# A nanobody against a Bacillus lipoprotein

The target was the small peptidoglycan-associated lipoprotein of Bacillus.

Target sequence: MYKVVFLLSSSLLLLTSCQFGNSENDSKLTSLLEADALYISNEEDLMLENEYYNALIEVKRLYPEDLEEVIVLSNEDIVSIEKELLVKTYPTLLLIDRNEIIAKIEGQNEKTTIINKISDYIETK

Starting nanobody, numbered sequentially rather than by an antibody scheme: QVQLQESGGGLVQPGGSLRLSCAASGSIISIYIMGWYRQPPGKQREWVATIDIDDNTEYADSVKGRFAISRDNAKNTVYLQMNDLKPEDTAVYYCNAELGLEFSWGQGTQVTVSS

Computed backbone of the complex, before any changes:
């Protein structure tokens, strides 16, 4: 009798801990998906970072309503939701439409290539 | 945290002129790329003109030769001189300040070109 009660108590504590962690991560993820894009950087390659940064500046001018809010994040800012965002390579740029990730641009790219990819996604969505 | 307020909009006949002003506060405009955008009725916001920190200017093809952007850093103000106005220039005009990925917007001023 008492052994079964203790096992149920342990299971309930584990479930509560998992549910609490998932709820906080779900809230953080939901908030981030309200933006138009997430730019995620580990600041290891400043020349490559500049290609992405300058591309984002130009596309915000071209598409002011489609890229109104761009959130800049470090790898440390997303450590708790890294798997949900499917971030494996840095830098990573995630494009969001209606609270869904619709595109990912990651790793080695030149400014012009990044601009063309973003423009294609915006114009076909 | 630059704050922008447009003024100078109104009703004007075709062929007329207006001068829009954008007063900035909270920061100095000399460090920003400043711009004007417009939103015609039922359409998306579109770029009109830009002046960079070195006072180089660029214009959309539809306004080139009719509009002139300028800034007065001492007054912390950006202007858009609009000449030879046409009905298709009817829109809400927005001032914009750009510092890196930070884009700041005014609330807009209505320009209506109608006979």
């Amino acid at each position: 009798m008492y052994k079964v009660v203790f096992l149920l108590s342990s299971s309930l504590l584990l479930l509560t801990s998992c549910q609490f962690g998932n709820s906080e991560n779900d809230s953080k993820l939901t908030s981030l998906l309200e933006a138009d894009a997430l730019y995620i950087s580990n600041e290891e390659d400043l020349m490559l970072e500049n290609e992405y940064y300058n591309a984002l500046i130009e596309v915000k001018r071209l598409y002011p309503e489609d890229l109104e809010e761009v959130i800049v994040l470090s790898n440390e800012d997303i450590v708790s939701i890294e798997k949900e965002l499917l971030v494996k390579t840095y830098p990573t740029l995630l494009l969001i439409d209606r609270n869904e990730i619709i595109a990912k641009i990651e790793g080695q790219n030149e400014k012009t290539t990044i601009i063309n990819k973003i423009s294609d996604y915006i114009e076909t969505k | 945290q630059v704050q922008l307020q447009e003024s100078g909009g109104g009703l004007v006949q075709p062929g007329g002129s207006l001068r829009l002003s954008c007063a900035a506060s909270g920061s100095i405009i000399s460090i920003y790329i400043m711009g004007w955008y417009r939103q015609p009725p039922g359409k998306q916001r579109e770029w009109v003109a830009t002046i960079d920190i070195d006072d180089n200017t660029e214009y959309a093809d539809s306004v080139k030769g009719r509009f002139a952007i300028s800034r007065d850093n001492a007054k912390n103000t950006v202007y858009l001189q609009m000449n030879d106005l046409k009905p298709e220039d009817t829109a809400v005009y927005y001032c914009n300040a750009e510092l890196g990925l930070e884009f700041s917007w005014g609330q807009g001023t209505q320009v209506t070109v109608s006979s």

Every structure and outcome described here was a computational prediction, not a laboratory measurement.

## 1. Aspartate in place of Glu98

Glu98, in the binder's CDR3, lay at the edge of contact with Ile57 and Arg61 on a target helix. The aspartate variant was predicted to bind less favorably than the reference, the best design so far and here the starting sequence. It could not be placed reliably on the target. Aspartate keeps the charge but is one carbon shorter, so reach may have mattered in this setting.

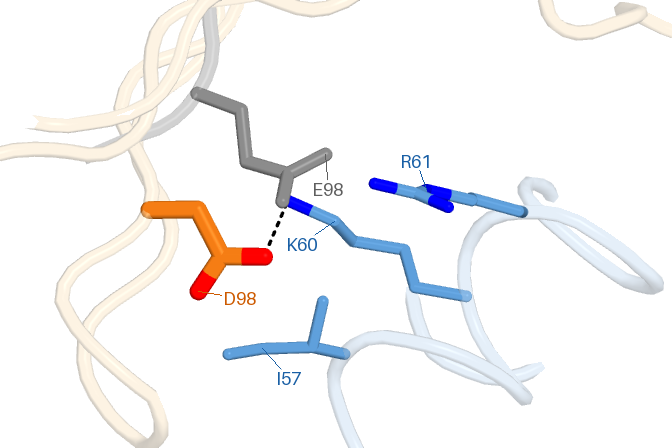
Aspartate in place of Glu98 near target Ile57, Lys60 and Arg61, with the old side chain gray, the new one orange and target residues blue. These views use one predicted model apiece and draw its polar contacts as dashes; the text counts only contacts that most of the models share.

## 2. Arginine in place of Phe103

The ring of Phe103, in CDR3, rested against the target's Lys60 and Arg61. The arginine variant was predicted to come out far behind the reference, and its position on the target was uncertain. An aromatic ring can lie along the hydrocarbon stems of basic side chains, whereas arginine probably brought repulsion between positive charges.

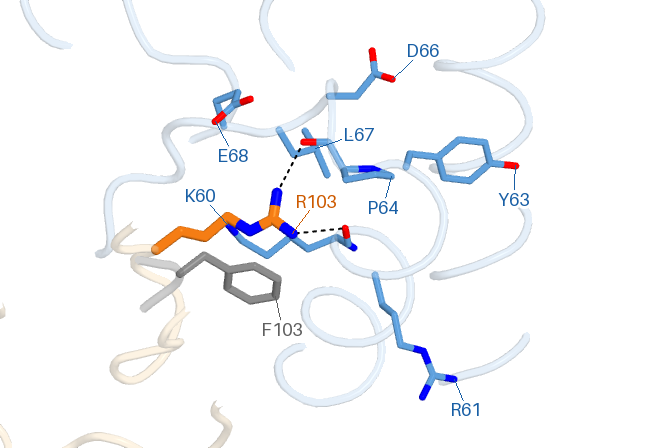
Arginine in place of Phe103, with target residues including Lys60, Arg61, Pro64 and Glu68.

## 3. Leucine in place of Gly100

Gly100, in CDR3, grazed the target's Tyr53 and Ile57. With leucine there, predicted affinity fell sharply and no dependable arrangement of the complex emerged. Glycine needs little room and permits unusual backbone angles, so leucine may have crowded the helix or distorted the loop.

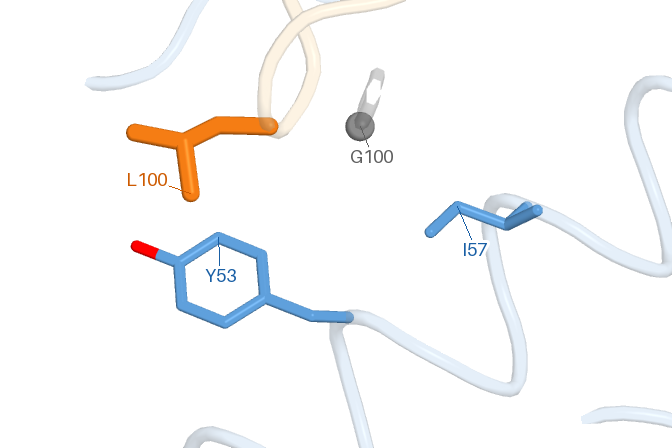
Leucine in place of Gly100, beside target Tyr53 and Ile57.

## 4. Tyrosine in place of Leu101

Leu101, in CDR3, sat on a hydrophobic patch formed by the target's Tyr53, Leu56 and Ile57. Tyrosine worsened computed binding greatly, leaving no trustworthy picture of the contacts. Its long, rigid side chain may have been a poor match for a surface that accommodated leucine.

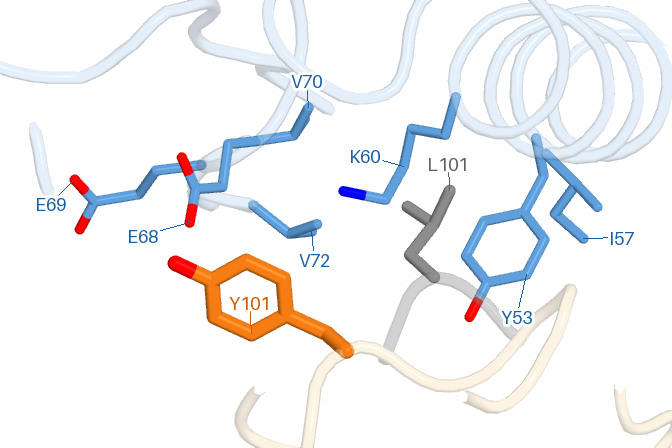
Tyrosine in place of Leu101, laid onto the reference pose near target Tyr53, Ile57, Lys60 and Val72.

## 5. Phenylalanine in place of Leu101

Phenylalanine offered the same patch of target Tyr53, Leu56 and Ile57 a ring without a hydroxyl. Predicted engagement was severely impaired, and the binder again found no convincing placement. This suggested that tyrosine's difficulty lay more in the ring's size or shape than in its polar tip.

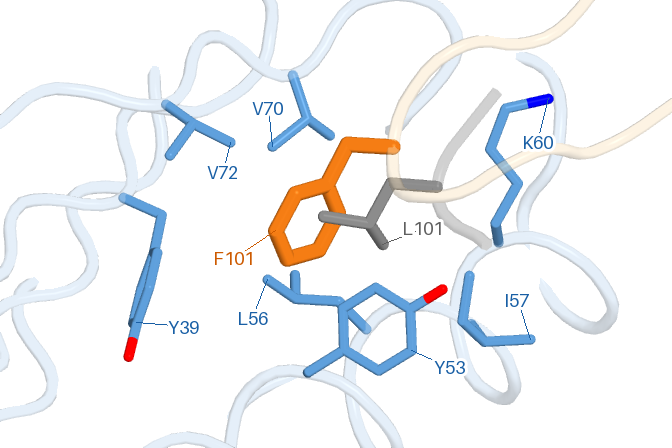
Phenylalanine in place of Leu101, among target residues including Tyr39, Tyr53, Leu56 and Ile57.

## 6. Alanine in place of Gly100, isoleucine in place of Leu101

These mutations altered adjacent CDR3 residues, the glycine skimming target Tyr53 and Ile57 and the leucine lying on both and on Leu56. Together they produced much looser modelled binding than the reference, with no reliable pose. Either the added methyl or the shifted branch could have disturbed the fit.

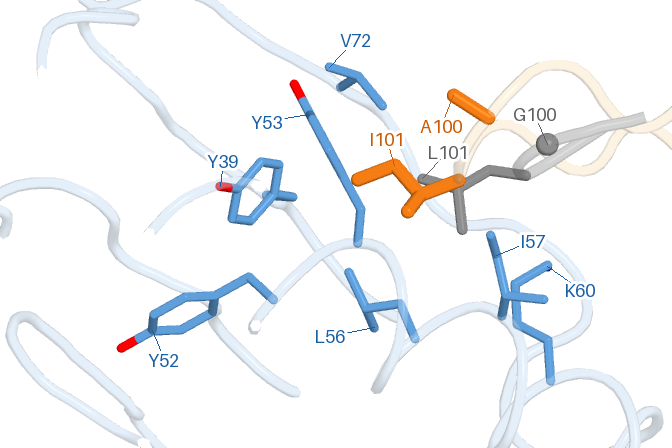
Alanine in place of Gly100 and isoleucine in place of Leu101, near target Tyr53, Leu56 and Ile57.

## 7. Isoleucine in place of Leu101

Here only the leucine facing target Tyr53, Leu56 and Ile57 was changed. The variant was predicted to bind far less favorably than the reference, and its placement was unresolved. Isoleucine alone was therefore sufficient for a large predicted loss. It matches leucine in size but branches closer to the backbone, which pointed to shape as the requirement.

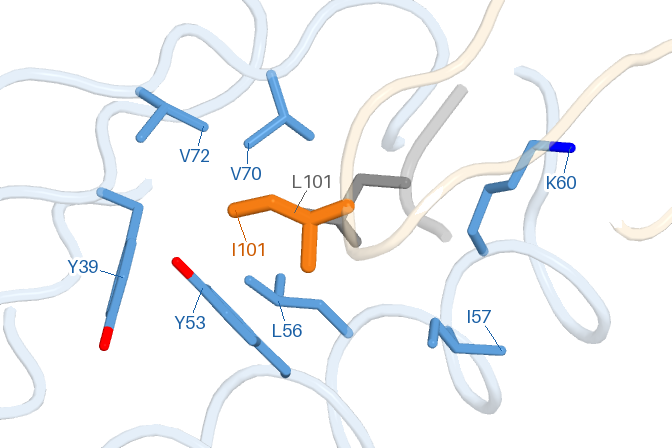
Isoleucine in place of Leu101, with target Tyr53, Leu56, Ile57, Val70 and Val72.

## 8. Serine in place of Thr50

Thr50, in CDR2, made only glancing contact with the target's Arg61. The serine variant was predicted to come out ahead and became the reference. Ser50 held no persistent contact with the target, so no new interaction of its own explained the gain. Removing a methyl group may have eased the fit around Arg61.

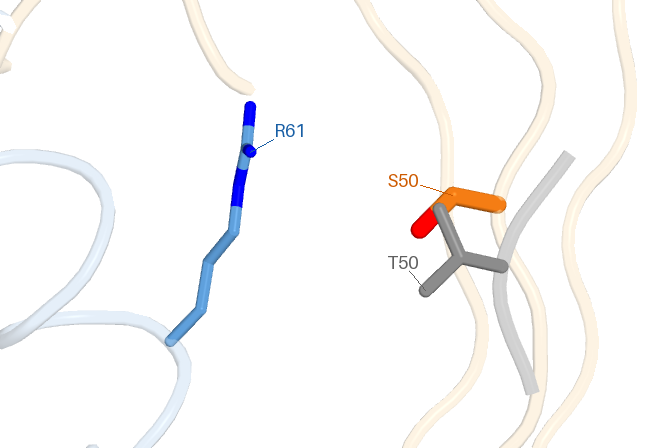
Serine in place of Thr50, near target Arg61.

## 9. Phenylalanine in place of Gly100, isoleucine in place of Leu101

In the new reference, Gly100 still brushed target Tyr53 and Ile57, while Leu101 added a backbone hydrogen bond with Tyr53 to its hydrophobic contacts. Predicted affinity dropped steeply with the two mutations, and the complex could not be modelled with confidence. A ring at position 100 might have been too bulky, but isoleucine had already been damaging alone.

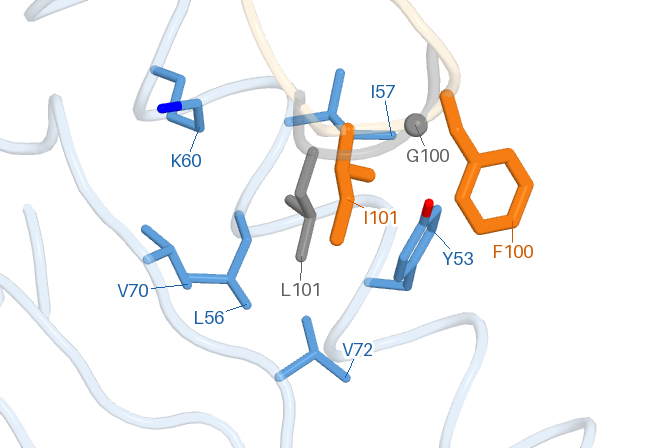
Phenylalanine in place of Gly100 and isoleucine in place of Leu101, laid onto the reference pose near target Tyr53, Leu56 and Ile57.

## 10. Alanine in place of Thr57

The binder's Thr57, in CDR2, had no lasting contact with the target. Computed binding held about steady with alanine, and the reference kept its threonine. Alanine also stayed clear of the target, consistent with a side chain contributing little to recognition.

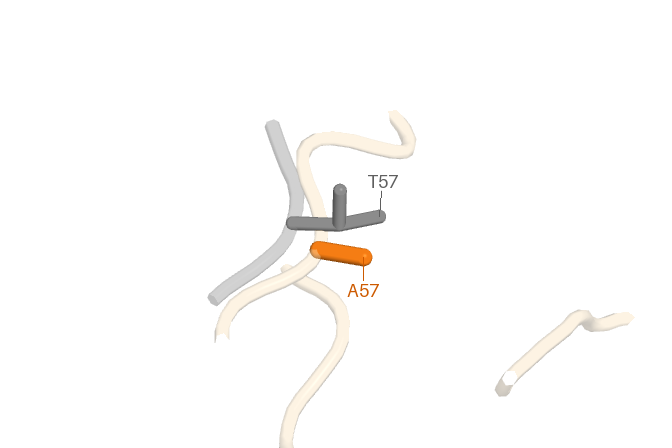
Alanine in place of the binder's Thr57, with no target residue close enough to be drawn.

## 11. Threonine in place of Ile28

Ile28, in CDR1, likewise lay away from the interface. With threonine, predicted engagement was enhanced, and this variant, which retained Ser50, became the reference. Thr28 formed no stable target contact, so the contacts did not explain the gain. A more polar residue may simply have suited this part of the loop.

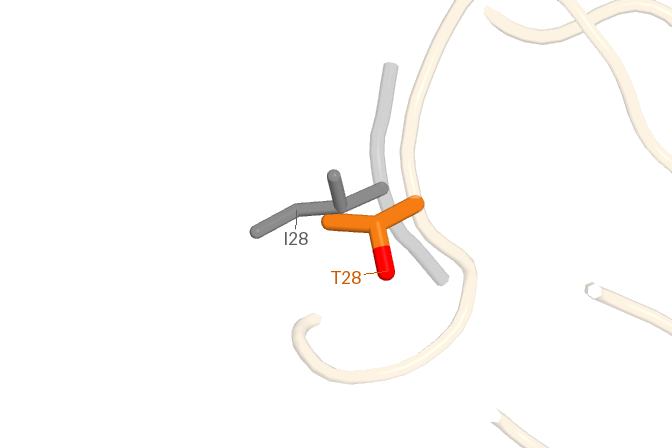
Threonine in place of Ile28, with no target residue near enough to appear.

## 12. Serine in place of Thr28, threonine in place of Ile33

Both positions belonged to CDR1, where Thr28 stood apart from the target and Ile33 just reached its Arg61. The pair produced looser predicted binding than the reference. Neither new residue kept a steady target contact, although the binder's Glu58 gained a salt bridge with Arg61. The contacts gave no clear reason for the loss, which could not be assigned to either mutation.

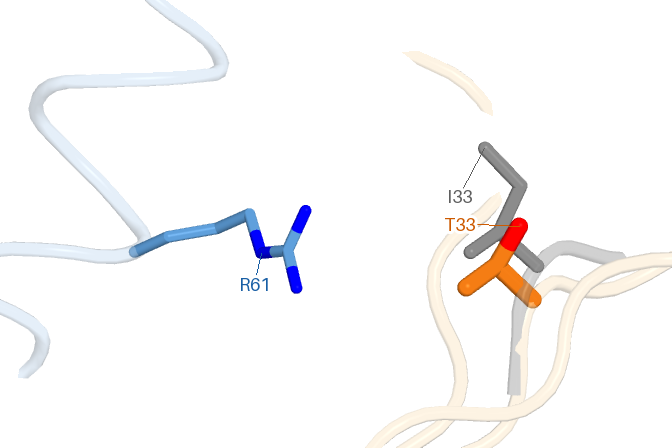
Threonine in place of Ile33, near target Arg61.

## 13. Serine in place of Gly100, tyrosine in place of Leu101

This variant replaced the glycine bordering target Tyr53 and Ile57, along with the leucine that covered the hydrophobic patch and hydrogen-bonded to Tyr53 through its backbone. Its modelled binding was far less favorable than that of the reference, and it settled in no credible position. Tyrosine had caused a large loss alone, so serine's share remained unknown.

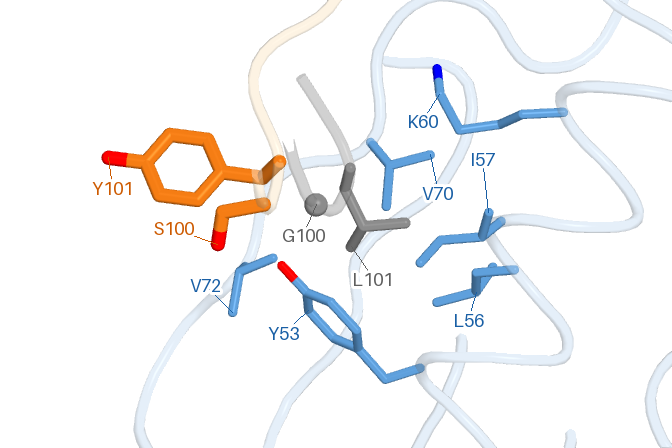
Serine in place of Gly100 and tyrosine in place of Leu101, laid onto the reference pose beside target Tyr53, Leu56 and Ile57.

## 14. Isoleucine in place of Leu101, with Thr28 and Ser50 present

The leucine on target Tyr53, Leu56 and Ile57 was again exchanged for its isomer, now in the updated reference. The variant was predicted to finish behind, though by less than before.

This time the contacts could be read. Ile101 lay against target Tyr53 and Ile57 and reached the strand residues Val70 and Val72, but lacked the Leu56 contact and the backbone hydrogen bond. The binder's framework Tyr37 also lost contact with target Arg61. Branching near the backbone probably changed how the loop sat on the helix.

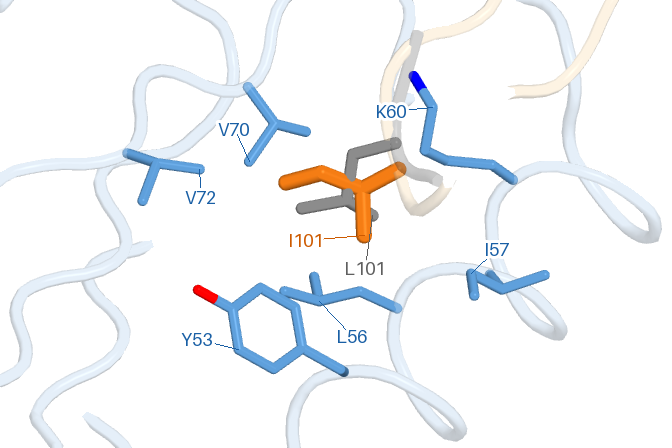
Isoleucine in place of Leu101, among target Tyr53, Leu56, Ile57, Val70 and Val72.

## 15. Threonine in place of Ile33, aspartate in place of Glu98

In the reference, Ile33 of CDR1 lightly touched target Arg61, while Glu98 of CDR3 lay against that arginine and formed a salt bridge with it. Predicted affinity rose with the two mutations, and both were carried into the new reference.

The binder shifted, bringing Thr33 and Asp98 against target Ile57. In the framework, Tyr37 gained contact with target Lys60, Gln44 with Glu65 and Trp47 with Arg61. Leu101 gave up target Leu56 and Ile57 and its hydrogen bond to Tyr53.

The two shorter side chains may have let the framework settle more fully against the target. Each had appeared in a less favorable variant, so the benefit apparently depended on their pairing or on the surrounding sequence, and neither could be credited alone.

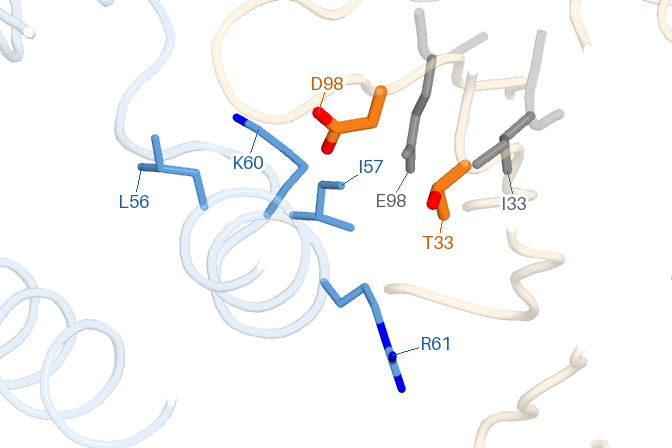
Threonine in place of Ile33 and aspartate in place of Glu98, with target Leu56, Ile57, Lys60 and Arg61.

## 16. Aspartate in place of Ser50

In the shifted pose, Ser50 of CDR2 was just within reach of target Arg61. Aspartate worsened computed binding. It touched the arginine only marginally and formed no salt bridge, and the loss came even though a like-charge approach between the binder's Glu58 and the target's Glu58 disappeared. The carboxylate may have been partly shielded from water without gaining a partner.

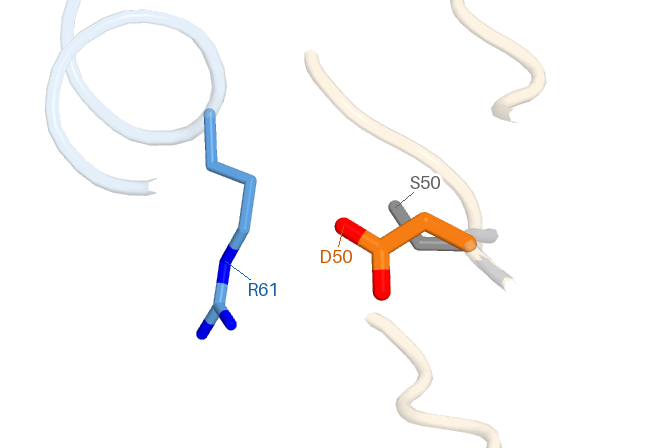
Aspartate in place of Ser50, beside target Arg61.

## 17. Histidine in place of Asp98

Asp98, in CDR3, rested on target Ile57. With histidine, predicted engagement was greatly impaired. The binder moved, His98 scarcely reached Ile57, and the contacts of binder Thr33 with Ile57 and binder Tyr37 with target Lys60 were lost. Leu101 regained target Leu56 and Ile57, and the two Glu58 side chains separated, but this did not compensate. The bulkier ring, or the loss of negative charge near a basic surface, probably undid the favored pose.

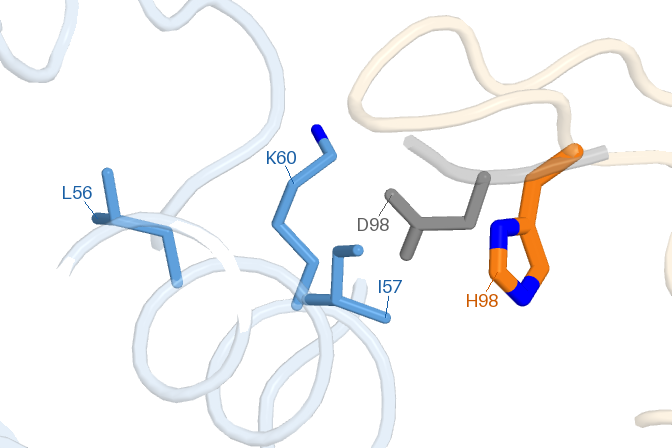
Histidine in place of Asp98, near target Leu56, Ile57 and Lys60.

## 18. Tyrosine in place of Phe103

Phe103, in CDR3, now lay against the target's Lys60 and Glu68. Tyrosine produced looser predicted binding than the reference. It kept those contacts and added hydrogen bonds to the backbone of Leu67 and Glu68 in a target loop, so the contacts alone did not explain the loss. The new bonds may not have repaid the cost of stripping water from the hydroxyl and the backbone.

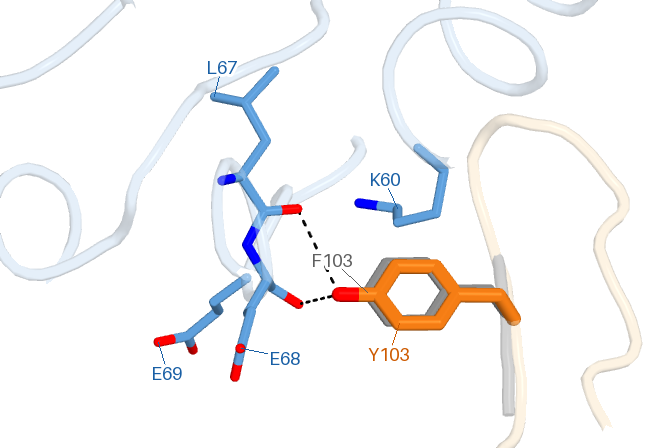
Tyrosine in place of Phe103, with target Lys60, Leu67, Glu68 and Glu69.

## The best design and what the target favored

Variant 15 was the best overall, differing from the start by Thr28, Thr33, Ser50 and Asp98. Its predicted binding was far better than that of the starting nanobody, and its interface was modelled with confidence.

Final sequence: QVQLQESGGGLVQPGGSLRLSCAASGSTISIYTMGWYRQPPGKQREWVASIDIDDNTEYADSVKGRFAISRDNAKNTVYLQMNDLKPEDTAVYYCNADLGLEFSWGQGTQVTVSS

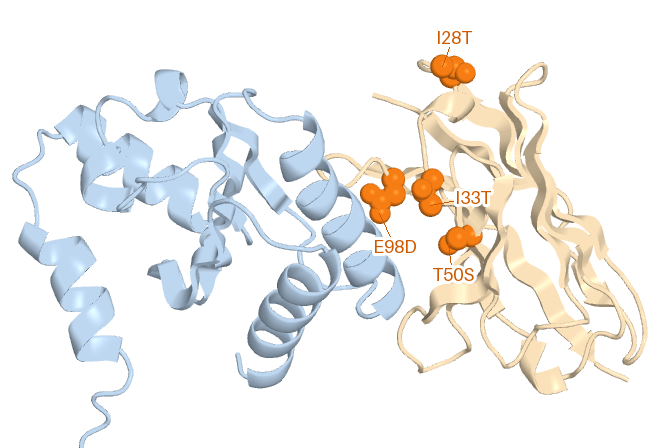
The whole final complex, with the target pale blue, the binder pale orange and the side chains that differ from the start as orange spheres.

The predictions favored a closely fitted CDR3. Leucine was preferred at position 101, where it finally met target Tyr39, Tyr53 and Val72, and phenylalanine at 103, against target Lys60 and Glu68. Every variant lacking Gly100 fared much worse, although only leucine was tried there alone. Beside target Ile57, the favored combination was compact Thr33 with short, acidic Asp98. Small, neutral serine suited position 50, and threonine was preferred to isoleucine at 28, away from the interface.

The framework supplied much of the remaining modelled interface, though these residues were never varied. Its aromatic Tyr37 covered target Lys60, Arg61 and Pro64, while Trp47 met Arg61 and Trp105 met Lys60. The binder's Gln44 and Arg45 lay against target Glu65, with Arg45 adding a backbone hydrogen bond. In CDR2, Glu58 formed a salt bridge with target Arg61, despite lying near the target's own Glu58.

The predictions argued against aromatic rings or isoleucine at 101, bulk at 100, arginine or tyrosine at 103, histidine at 98 and aspartate at 50. Overall, they favored side chains shaped to fit the target's helix and its neighboring residues over larger ones or added polar bonds.